# Mutating a minibinder against a DUF4878 domain-containing protein

The target is a DUF4878 domain-containing protein from Lysinibacillus, and the binder is a helical miniprotein of 82 residues.

Target sequence: MVKKLVYVAVIASLLAACEAKEPAQQPTIDADIVKTAATDFSYVANLPSEKKEHYQTFLNDGDIAVLQTFSPEEMVLIMLDLVHETRIDALYAITYQNSATPTKEKFEQQYMDLRAYDLLETHLMFRYYDQVAINEASTPDRQVVQLEISASNHNFAKTFALQRQDGIWKILLF

Starting binder: MSRDLARVLEFLRAILEDAGDNVEDEEEYERLEEKLEDLEDKFRSGDYDEDELEREINELFAEIRFFLRKSAKARVKRQRSQ

Here is the predicted structure of the unmutated complex.
């Protein structure tokens, strides 16, 4: 079996019951476990600083032009960040617009009815993915991004299709 | 000590604790957390059969996955009521 590599932000929950001045943390923390100590997770933590600033500008201003240099993989990561944060107006802005896509006025309702359950499950399951990569099914006009987890003898994958529109890679959510 | 088992346990801990922030079924969360802690303790002790521990981890993973699906459903329900 091919074992997966997992990078995990682990919450250090050492405060089970104690009011004493002396911390009780040393028996439960050693060098092998420290790597798994809880830290705040972020899909965007590994973006270059320039792209973090561009993403923040997009969140603040709604300007999709700042996302022009984002790869399909990076766009899937920020899409999952928006799902996690429930930023539905921002999700609309990066959703590929075709005849199947809800209008802006109907987007929140139809997202909540048709997509939110699956995408939230994806977030909860895949936030500690082993790999995000371009799938072999990709073409220059339509990229397929794959998120992958290996857990013991199981492999799980989720794919997202993207097409260029308005100068950026937009996700086909509908 | 198997590095693969350690990484799977680390993964399970992370996804379970993230799901705990918005849990509707606190009893099920506590049950799963206790099972995970028992397996972590067994792994740390070094006194285990690797195949048996792997089976127990896989069973817990399936239970956690089902719990995650319920947590996602609960989040959608809460978001709609806002």
């Amino acid at each position: 079996m091919v074992k997966k590599l997992v990078y995990v932000a682990v919450i250090a929950s050492l405060l089970a019951a104690c009011e004493a001045k002396e911390p009780a943390q040393q028996p439960t923390i050693d060098a092998d476990i420290v790597k798994t100590a809880a830290t705040d997770f972020s899909y965007v933590a590994n973006l270059p600083s320039e792209k973090k600033e561009h993403y923040q500008t997009f969140l603040n201003d709604g300007d999709i032009a700042v996302l022009q240099t984002f790869s399909p993989e990076e766009m899937v990561l920020i899409m999952l960040d928006l799902v996690h944060e429930t930023r539905i107006d921002a999700l609309y802005a990066i959703t590929y617009q075709n005849s199947a896509t809800p209008t802006k006025e109907k987007f929140e309702q139809q997202y909540m009815d048709l997509r939110a359950y699956d995408l939230l499950e994806t977030h909860l399951m895949f936030r500690y993915y082993d790999q995000v990569a371009i799938n072999e099914a990709s073409t220059p006009d339509r990229q397929v991004v794959q998120l992958e987890i290996s857990a013991s003898n199981h492999n799980f994958a989720k794919t997202f299709a993207l097409q260029r529109q308005d100068g950026i890679w937009k996700i086909l959510l509908f | 000590m198997s590095r693969d088992l350690a990484r799977v346990l680390e993964f399970l801990r992370a996804i379970l604790e993230d799901a705990g922030d918005n849990v509707e079924d606190e009893e099920e969360y506590e049950r799963l957390e206790e099972k995970l802690e028992d397996l972590e303790d067994k792994f740390r002790s070094g006194d285990y059969d690797e195949d048996e521990l792997e089976r127990e981890i896989n069973e817990l993973f399936a239970e956690i996955r089902f719990f995650l699906r319920k947590s996602a459903k609960a989040r959608v329900k809460r978001q709609r009521s806002q």

The site runs along a helical stretch of the target, from Met112 to Arg127, and continues over Tyr128 to the strands and turn spanning Ile149 to Phe156. The binder meets it with helices 1 and 3.

All structures and binding effects here are computed by a structure prediction model, not measured. Each mutant is compared with its parent, the best design up to that point.

## 1. D4R, F61L and L68T

Binder Asp4, in a loop, has no regular partner. In helix 3, Phe61 rests against target Met125, Ala151 and Phe156, and Leu68 against Leu124 and Met125. Is this mutant predicted to bind more tightly than the parent?

Result: No, predicted binding is weaker. The model cannot place the mutant reliably. Shrinking hydrophobic side chains around target Met125 may hurt, but no single mutation can be blamed.

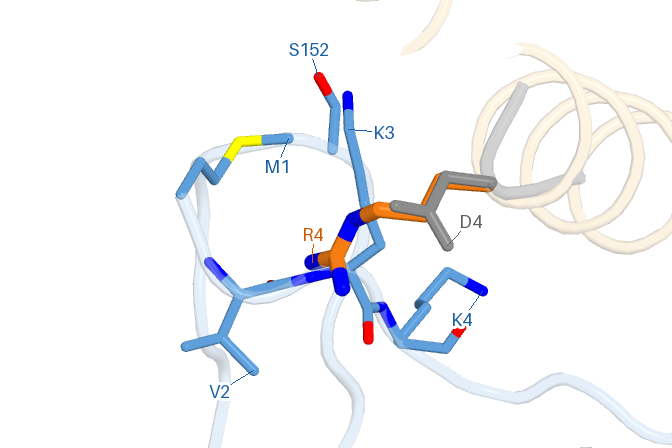
D4R (old side chain gray, new orange) overlaid on the parent's pose, with target Met1 to Lys4 and Ser152 in blue. Dashes in these pictures mark polar contacts in a single prediction; some don't hold up in repeat predictions, and the text doesn't count them.

## 2. V8L, Q79V and R80D

Binder Val8 touches target Ala151 and Ser152. At the end of helix 3, Gln79 hydrogen-bonds to target Thr86, Arg80 forms a salt bridge with Asp113, and both touch Met112. Are these mutations bad news for predicted binding?

Result: Yes, they are bad news in the model, which finds no convincing binding mode. An aspartate facing target Asp113 could be repelled, though the three effects cannot be separated.

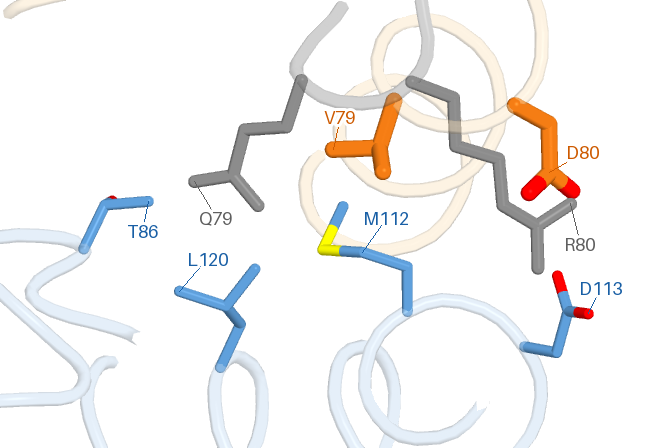
Q79V and R80D overlaid on the parent's pose, near target Thr86, Met112 and Asp113.

## 3. E17K, R69T and R75A

Binder Glu17 has no lasting target contact. In helix 3, Arg69 pairs with target Glu121, while Arg75 lies against Leu120 and hydrogen-bonds to the His84 backbone. Would this be a predicted gain or loss?

Result: A predicted loss, with uncertain docking. Threonine and alanine probably lack the reach and charge to replace the arginines, but neither change is tested alone.

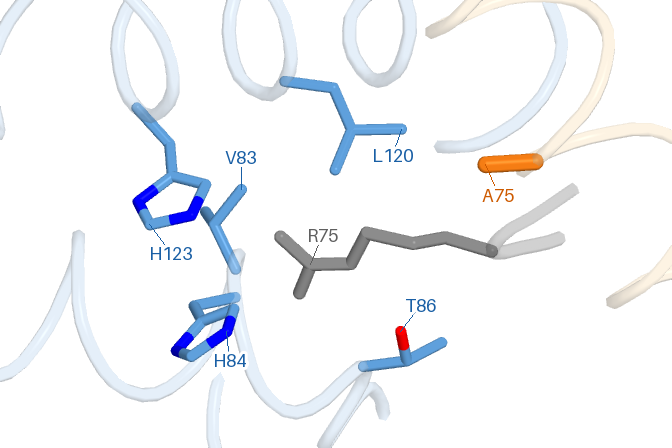
R75A with target His84, Thr86 and Leu120.

## 4. A14N, N58S and I64V

Binder Ala14, in helix 1, touches target Tyr128. In helix 3, Asn58 touches target His154, and Ile64 has no regular partner. Can these mutations be regarded as beneficial for predicted binding?

Result: Yes, the predicted benefit is large. The binder repositions, Asn14 still meets Tyr128, Ser58 adds a hydrogen bond to His154, and Val64 stays off the target. The new bond may help, but credit belongs to the group. This mutant becomes the parent.

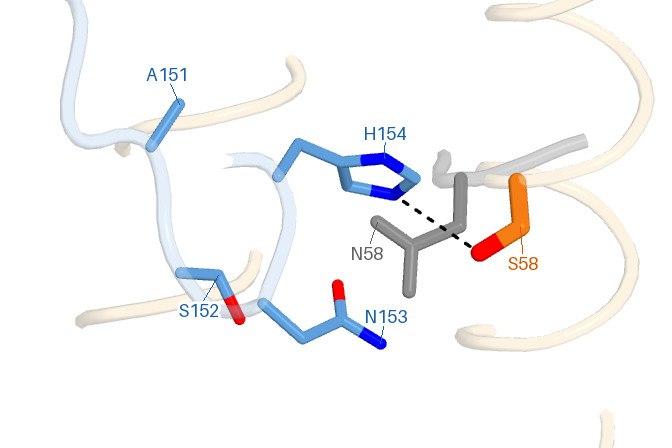
N58S with target Ala151 to His154.

## 5. R65K

Binder Arg65, in helix 3, lies across target Met125 and Phe156. Is the lysine mutant expected to be a stronger or weaker binder?

Result: Neither; it is predicted to be about on par. In a shifted pose, Lys65 keeps Met125 but loses Phe156. Another long, positive side chain apparently serves as well. The parent keeps arginine.

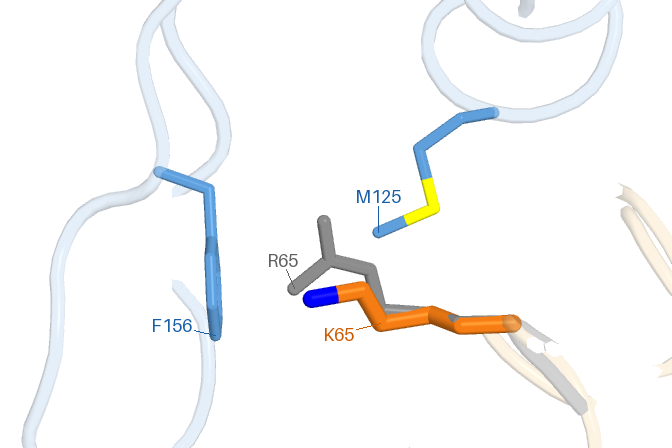
R65K beside target Met125 and Phe156, with the parent overlaid on the new pose.

## 6. R80Y

Binder Arg80 touches target Met112 and forms a salt bridge with Asp113. If we introduce tyrosine, does predicted binding go down?

Result: Yes, predicted binding drops. Tyr80 still touches Met112 and hydrogen-bonds to Asp113, but the binder moves and its Ala72 leaves target Tyr117. A neutral hydrogen bond seems a poor substitute for the charge pair.

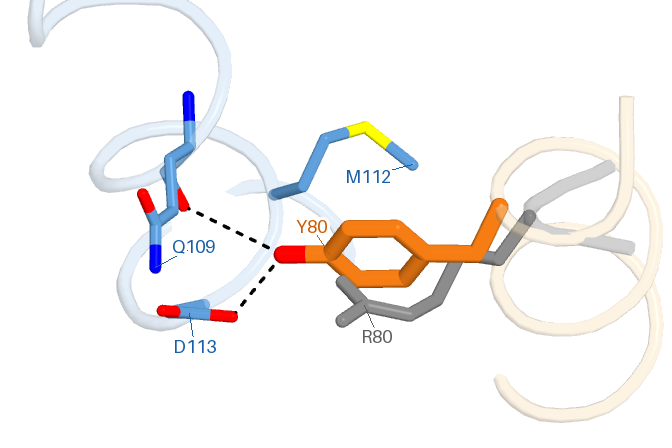
R80Y near target Gln109, Met112 and Asp113, with the parent overlaid on the new pose.

## 7. R7G

In the current parent, Arg7 of helix 1 forms a salt bridge with target Asp130. Does the glycine mutant bind more tightly in the model?

Result: Yes, it is predicted to bind much more tightly. Gly7 has no steady partner, but the binder resettles. Its Arg3 takes over Asp130 and hydrogen-bonds to the target's Tyr128 backbone, while its Ser2 bonds to the Ser152 backbone. Removing Arg7 probably makes room for this N-terminal loop to dock. R7G is carried forward.

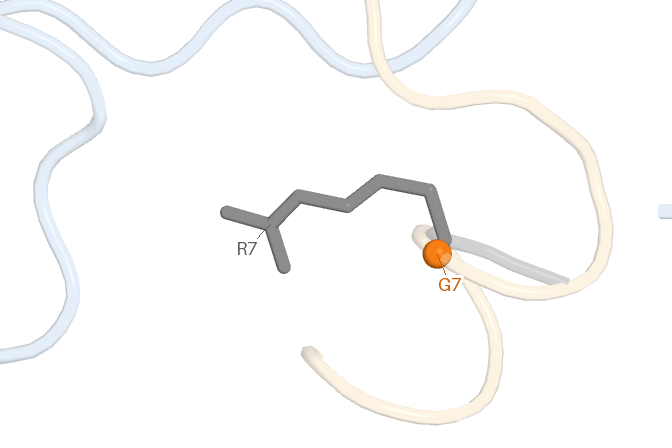
R7G with the parent overlaid on the new pose and no target residue near enough to show.

## 8. V8S

Binder Val8, early in helix 1, rests on target Ala151. Is serine here bad news for predicted binding?

Result: Yes, the prediction is much worse. Ser8 keeps Ala151 and adds hydrogen bonds to target Ser152, but the binder shifts. Its Ser2 loses the Ser152 bond, and its Arg3 trades backbone pairing with Ser150 for other contacts there. The new bonds seem to come at the expense of the loop's arrangement.

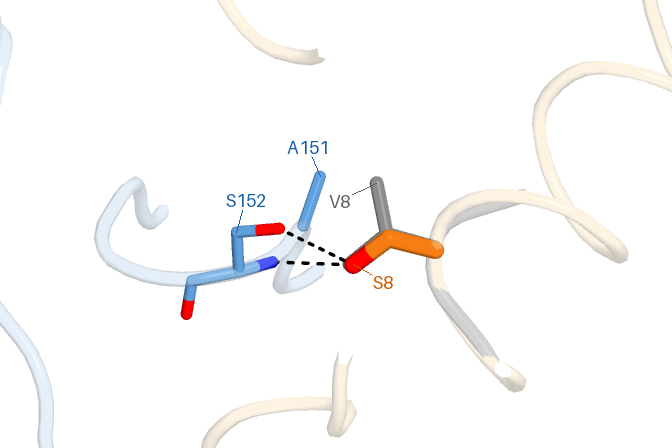
V8S beside target Ala151 and Ser152, with the parent overlaid on the new pose.

## 9. R3M

Binder Arg3 pairs with target Asp130, touches Ala151 and hydrogen-bonds to the Tyr128 backbone. Its own backbone bonds to those of target Ser150 and Ser152. Would methionine be a predicted gain or loss?

Result: A large predicted loss. Met3 only grazes Ser152, the binder moves, and its Ser2 bond disappears. Methionine has length but no charge, which suggests that arginine's charged tip anchors the whole loop.

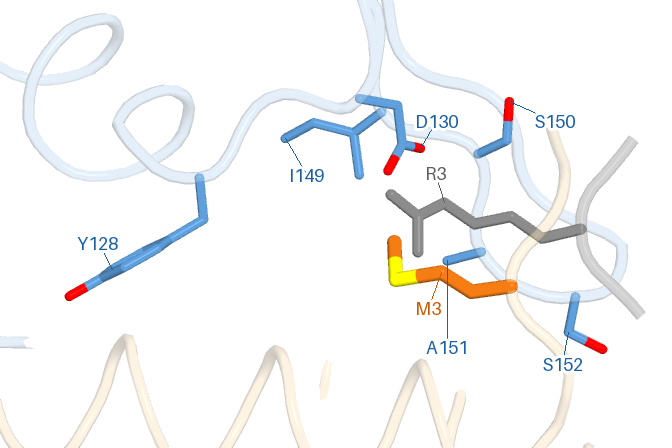
R3M with target Tyr128, Asp130 and Ile149 to Ser152.

## 10. D4L

Binder Asp4, just before helix 1, only brushes target Met1. Can leucine be regarded as beneficial for predicted binding?

Result: No, it is predicted to be highly detrimental, and no dependable pose emerges. So faint a contact cannot explain this. Aspartate often stabilizes the start of a helix, and may do so here.

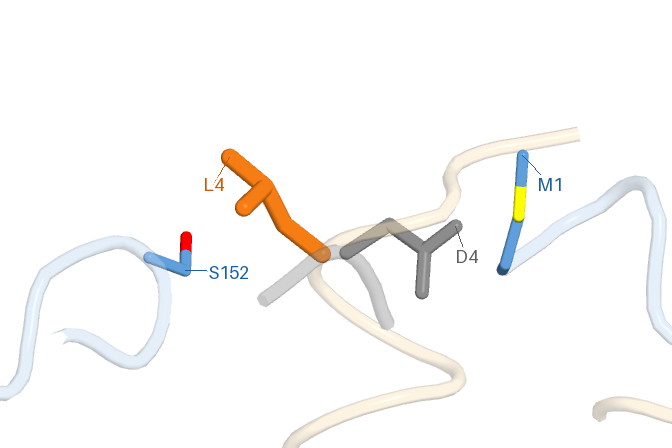
D4L overlaid on the parent's pose, near target Met1 and Ser152.

## 11. E10V

Binder Glu10, in helix 1, has no consistent target contact. Is the valine mutant expected to bind more strongly or more weakly?

Result: More strongly, according to the prediction. Val10 has no consistent contact either, and as the pose adjusts, binder Phe11 leaves target Met125. The contacts do not explain the gain. E10V joins the parent.

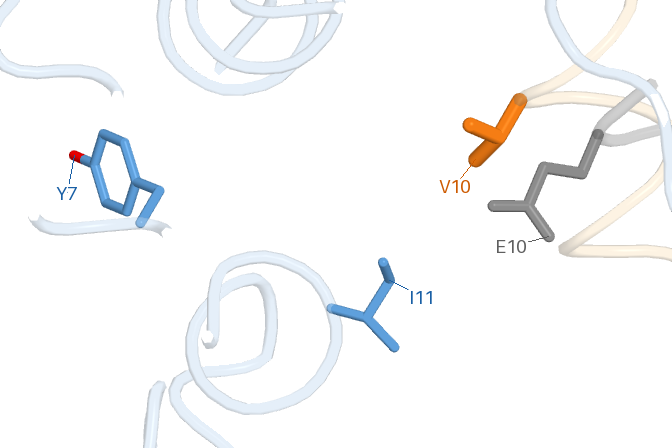
E10V with target Tyr7 and Ile11.

## 12. R65H

Binder Arg65 still lies across target Met125 and Phe156. If we introduce histidine, does predicted binding go down?

Result: Yes, it drops in the model. The binder shifts, yet His65 keeps both contacts. Since lysine was tolerated without Phe156, length or positive charge may matter more than touching that ring.

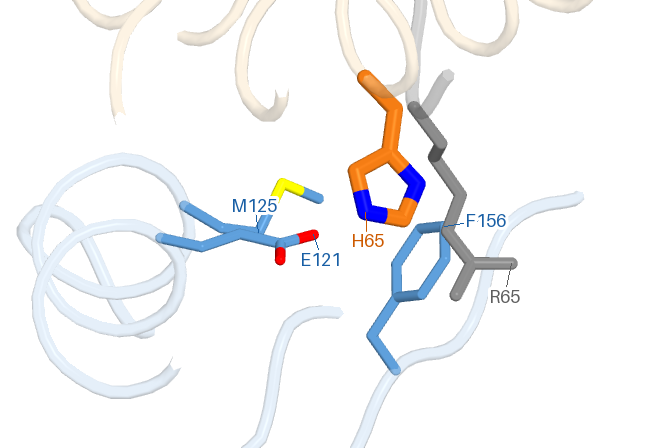
R65H with target Glu121, Met125 and Phe156.

## 13. V8S

This mutation returns in a parent that now carries Val10, with binder Val8 still on target Ala151. Is the mutant predicted to bind more tightly?

Result: No, predicted binding is weaker. Ser8 hydrogen-bonds to the target's Ser152 backbone but leaves Ala151. Binder Ser2 again loses Ser152, and Arg3 loses its backbone pairing with Ser150. In both parents, serine appears to compete with the loop.

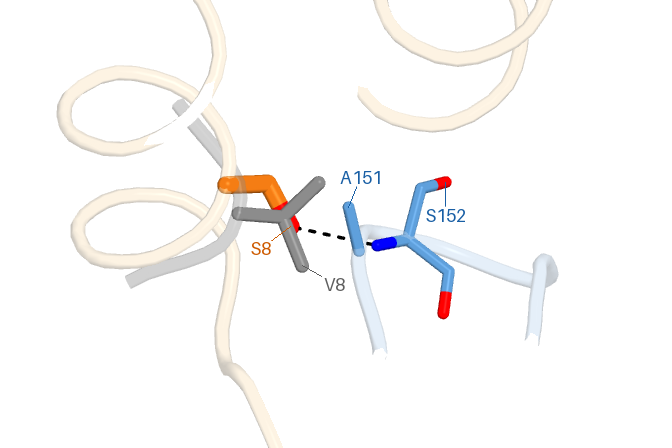
V8S with target Ala151 and Ser152.

## 14. D18A

Binder Asp18, in helix 1, forms a salt bridge with target Arg127 and a hydrogen bond with Tyr128. Is alanine bad news for predicted binding?

Result: Yes, very bad news in the model. Ala18 merely touches Arg127, the binder slides, and its Ser2 and Arg3 lose contacts. The carboxylate probably holds helix 1 in register.

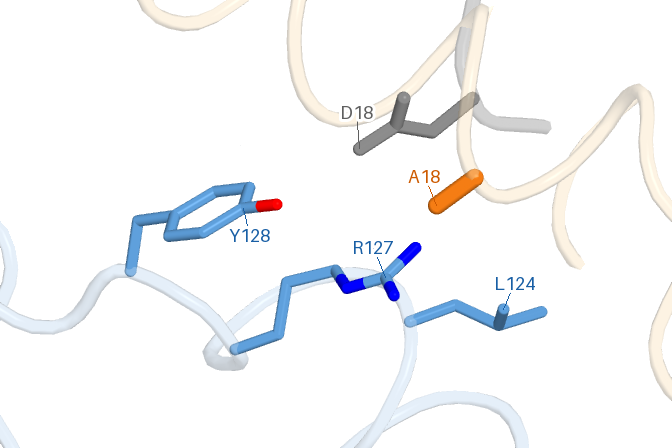
D18A with target Leu124, Arg127 and Tyr128.

## 15. F11R, I15L and L68F

Binder Phe11 sits against target Tyr128 and Ile149, Ile15 against Tyr128, and Leu68 against Leu124 and Met125. Would these mutations be a predicted gain or loss?

Result: A large predicted loss. Arg11 pairs with target Asp130, Leu15 adds Met125, and Phe68 keeps leucine's partners. The binder moves, and its Ser2 and Arg3 lose contacts. The loop may be displaced, but this mutant alone cannot say by which mutation.

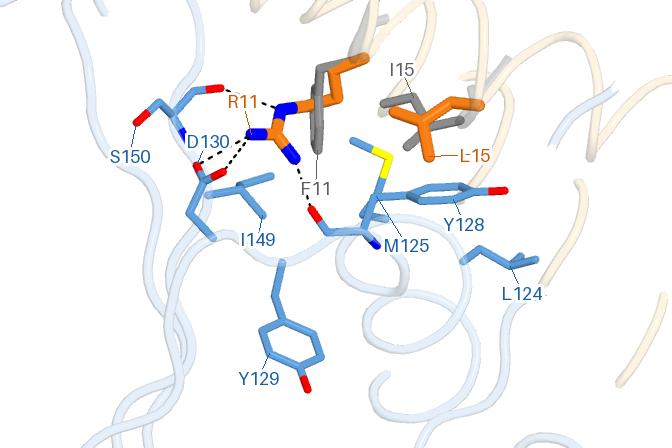
F11R and I15L near target Met125, Tyr128, Asp130 and Ile149, with the parent overlaid on the new pose.

## 16. A19S

Binder Ala19, in helix 1, grazes target Leu124. Can serine be regarded as beneficial for predicted binding?

Result: No, it is predicted to be detrimental. The pose changes and Ser19 has no stable partner. The contacts explain little, though serine's lower helix propensity may contribute.

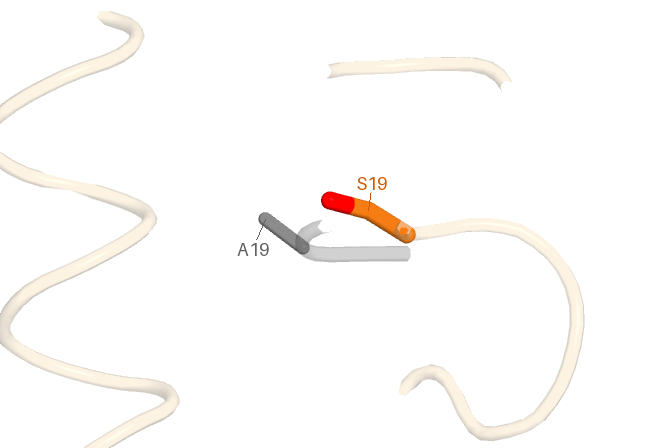
A19S with the parent overlaid on the new pose and no target residue within drawing range.

## 17. I15L

Binder Ile15, which leans on target Tyr128, now changes alone. Is the leucine mutant expected to be a stronger or weaker binder?

Result: Much weaker, by prediction. Leu15 keeps Tyr128 and adds target Met125, while the binder repositions. The two side chains differ only in branching, so shape probably matters more than an extra contact.

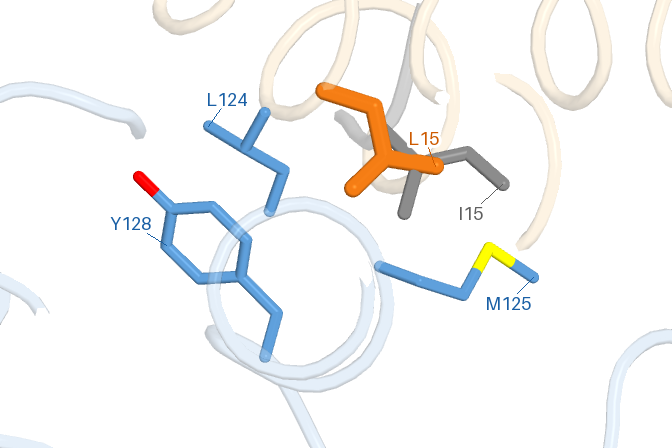
I15L with target Leu124, Met125 and Tyr128.

## 18. F11R

Binder Phe11, against target Tyr128 and Ile149, also changes alone. If we introduce arginine, does predicted binding go down?

Result: Yes, predicted binding drops sharply. Arg11 keeps Ile149, pairs with Asp130 and bonds to the backbones of target Tyr128 and Ser150. The binder shifts, and its Arg3 loses the Tyr128 bond and close contact with Asp130. Arg11 likely competes with Arg3 while giving up aromatic packing.

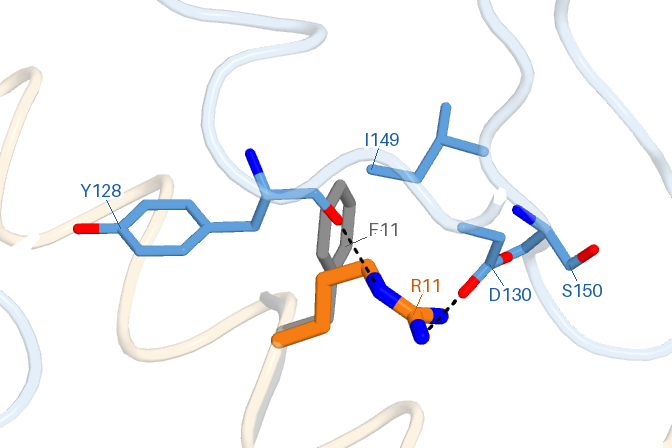
F11R near target Tyr128, Asp130, Ile149 and Ser150, with the parent overlaid on the new pose.

## What this target wants from a binder

The best design is mutant 11, carrying R7G, E10V, A14N, N58S and I64V. Its interface is modelled with confidence, and it is predicted to bind far better than the start.

Final binder: MSRDLAGVLVFLRNILEDAGDNVEDEEEYERLEEKLEDLEDKFRSGDYDEDELEREISELFAEVRFFLRKSAKARVKRQRSQ

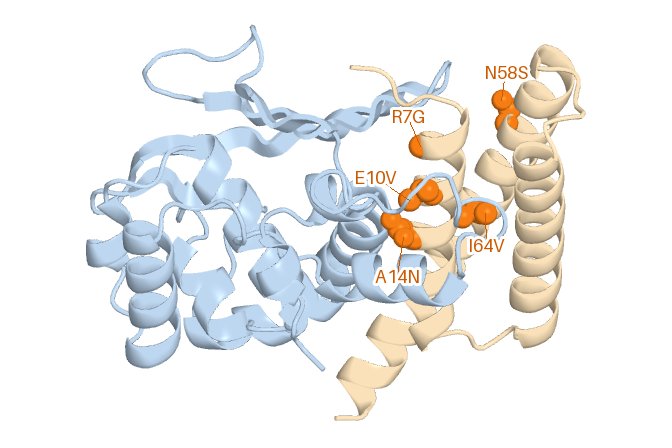
The final complex, with the target pale blue, the binder pale orange and mutated side chains as orange spheres.

The predictions favor an N-terminal loop docked along target Ser150 to Ser152, with binder Arg3 reaching Asp130. They prefer glycine to arginine at binder position 7, and keep Asp4 and Val8 nearby. Around target Tyr128, they favor aromatic Phe11, β-branched Ile15 and acidic Asp18, which also pairs with target Arg127. Val10 and Ala19 are preferred for less clear reasons.

On helix 3, the predictions favor a long, positive residue at 65 and arginine at 80, opposite target Asp113. Binder Phe61 and Leu68 cover target Met125, while Ser58, Arg69, Arg75 and Gln79 supply polar contacts, though these positions were changed only in groups.

The predictions argue against removing the charges at binder positions 3, 18 and 80, and against polar side chains at 8 or 11 that compete with the loop. A new hydrogen bond or salt bridge can accompany weaker predicted binding, so check what it displaces.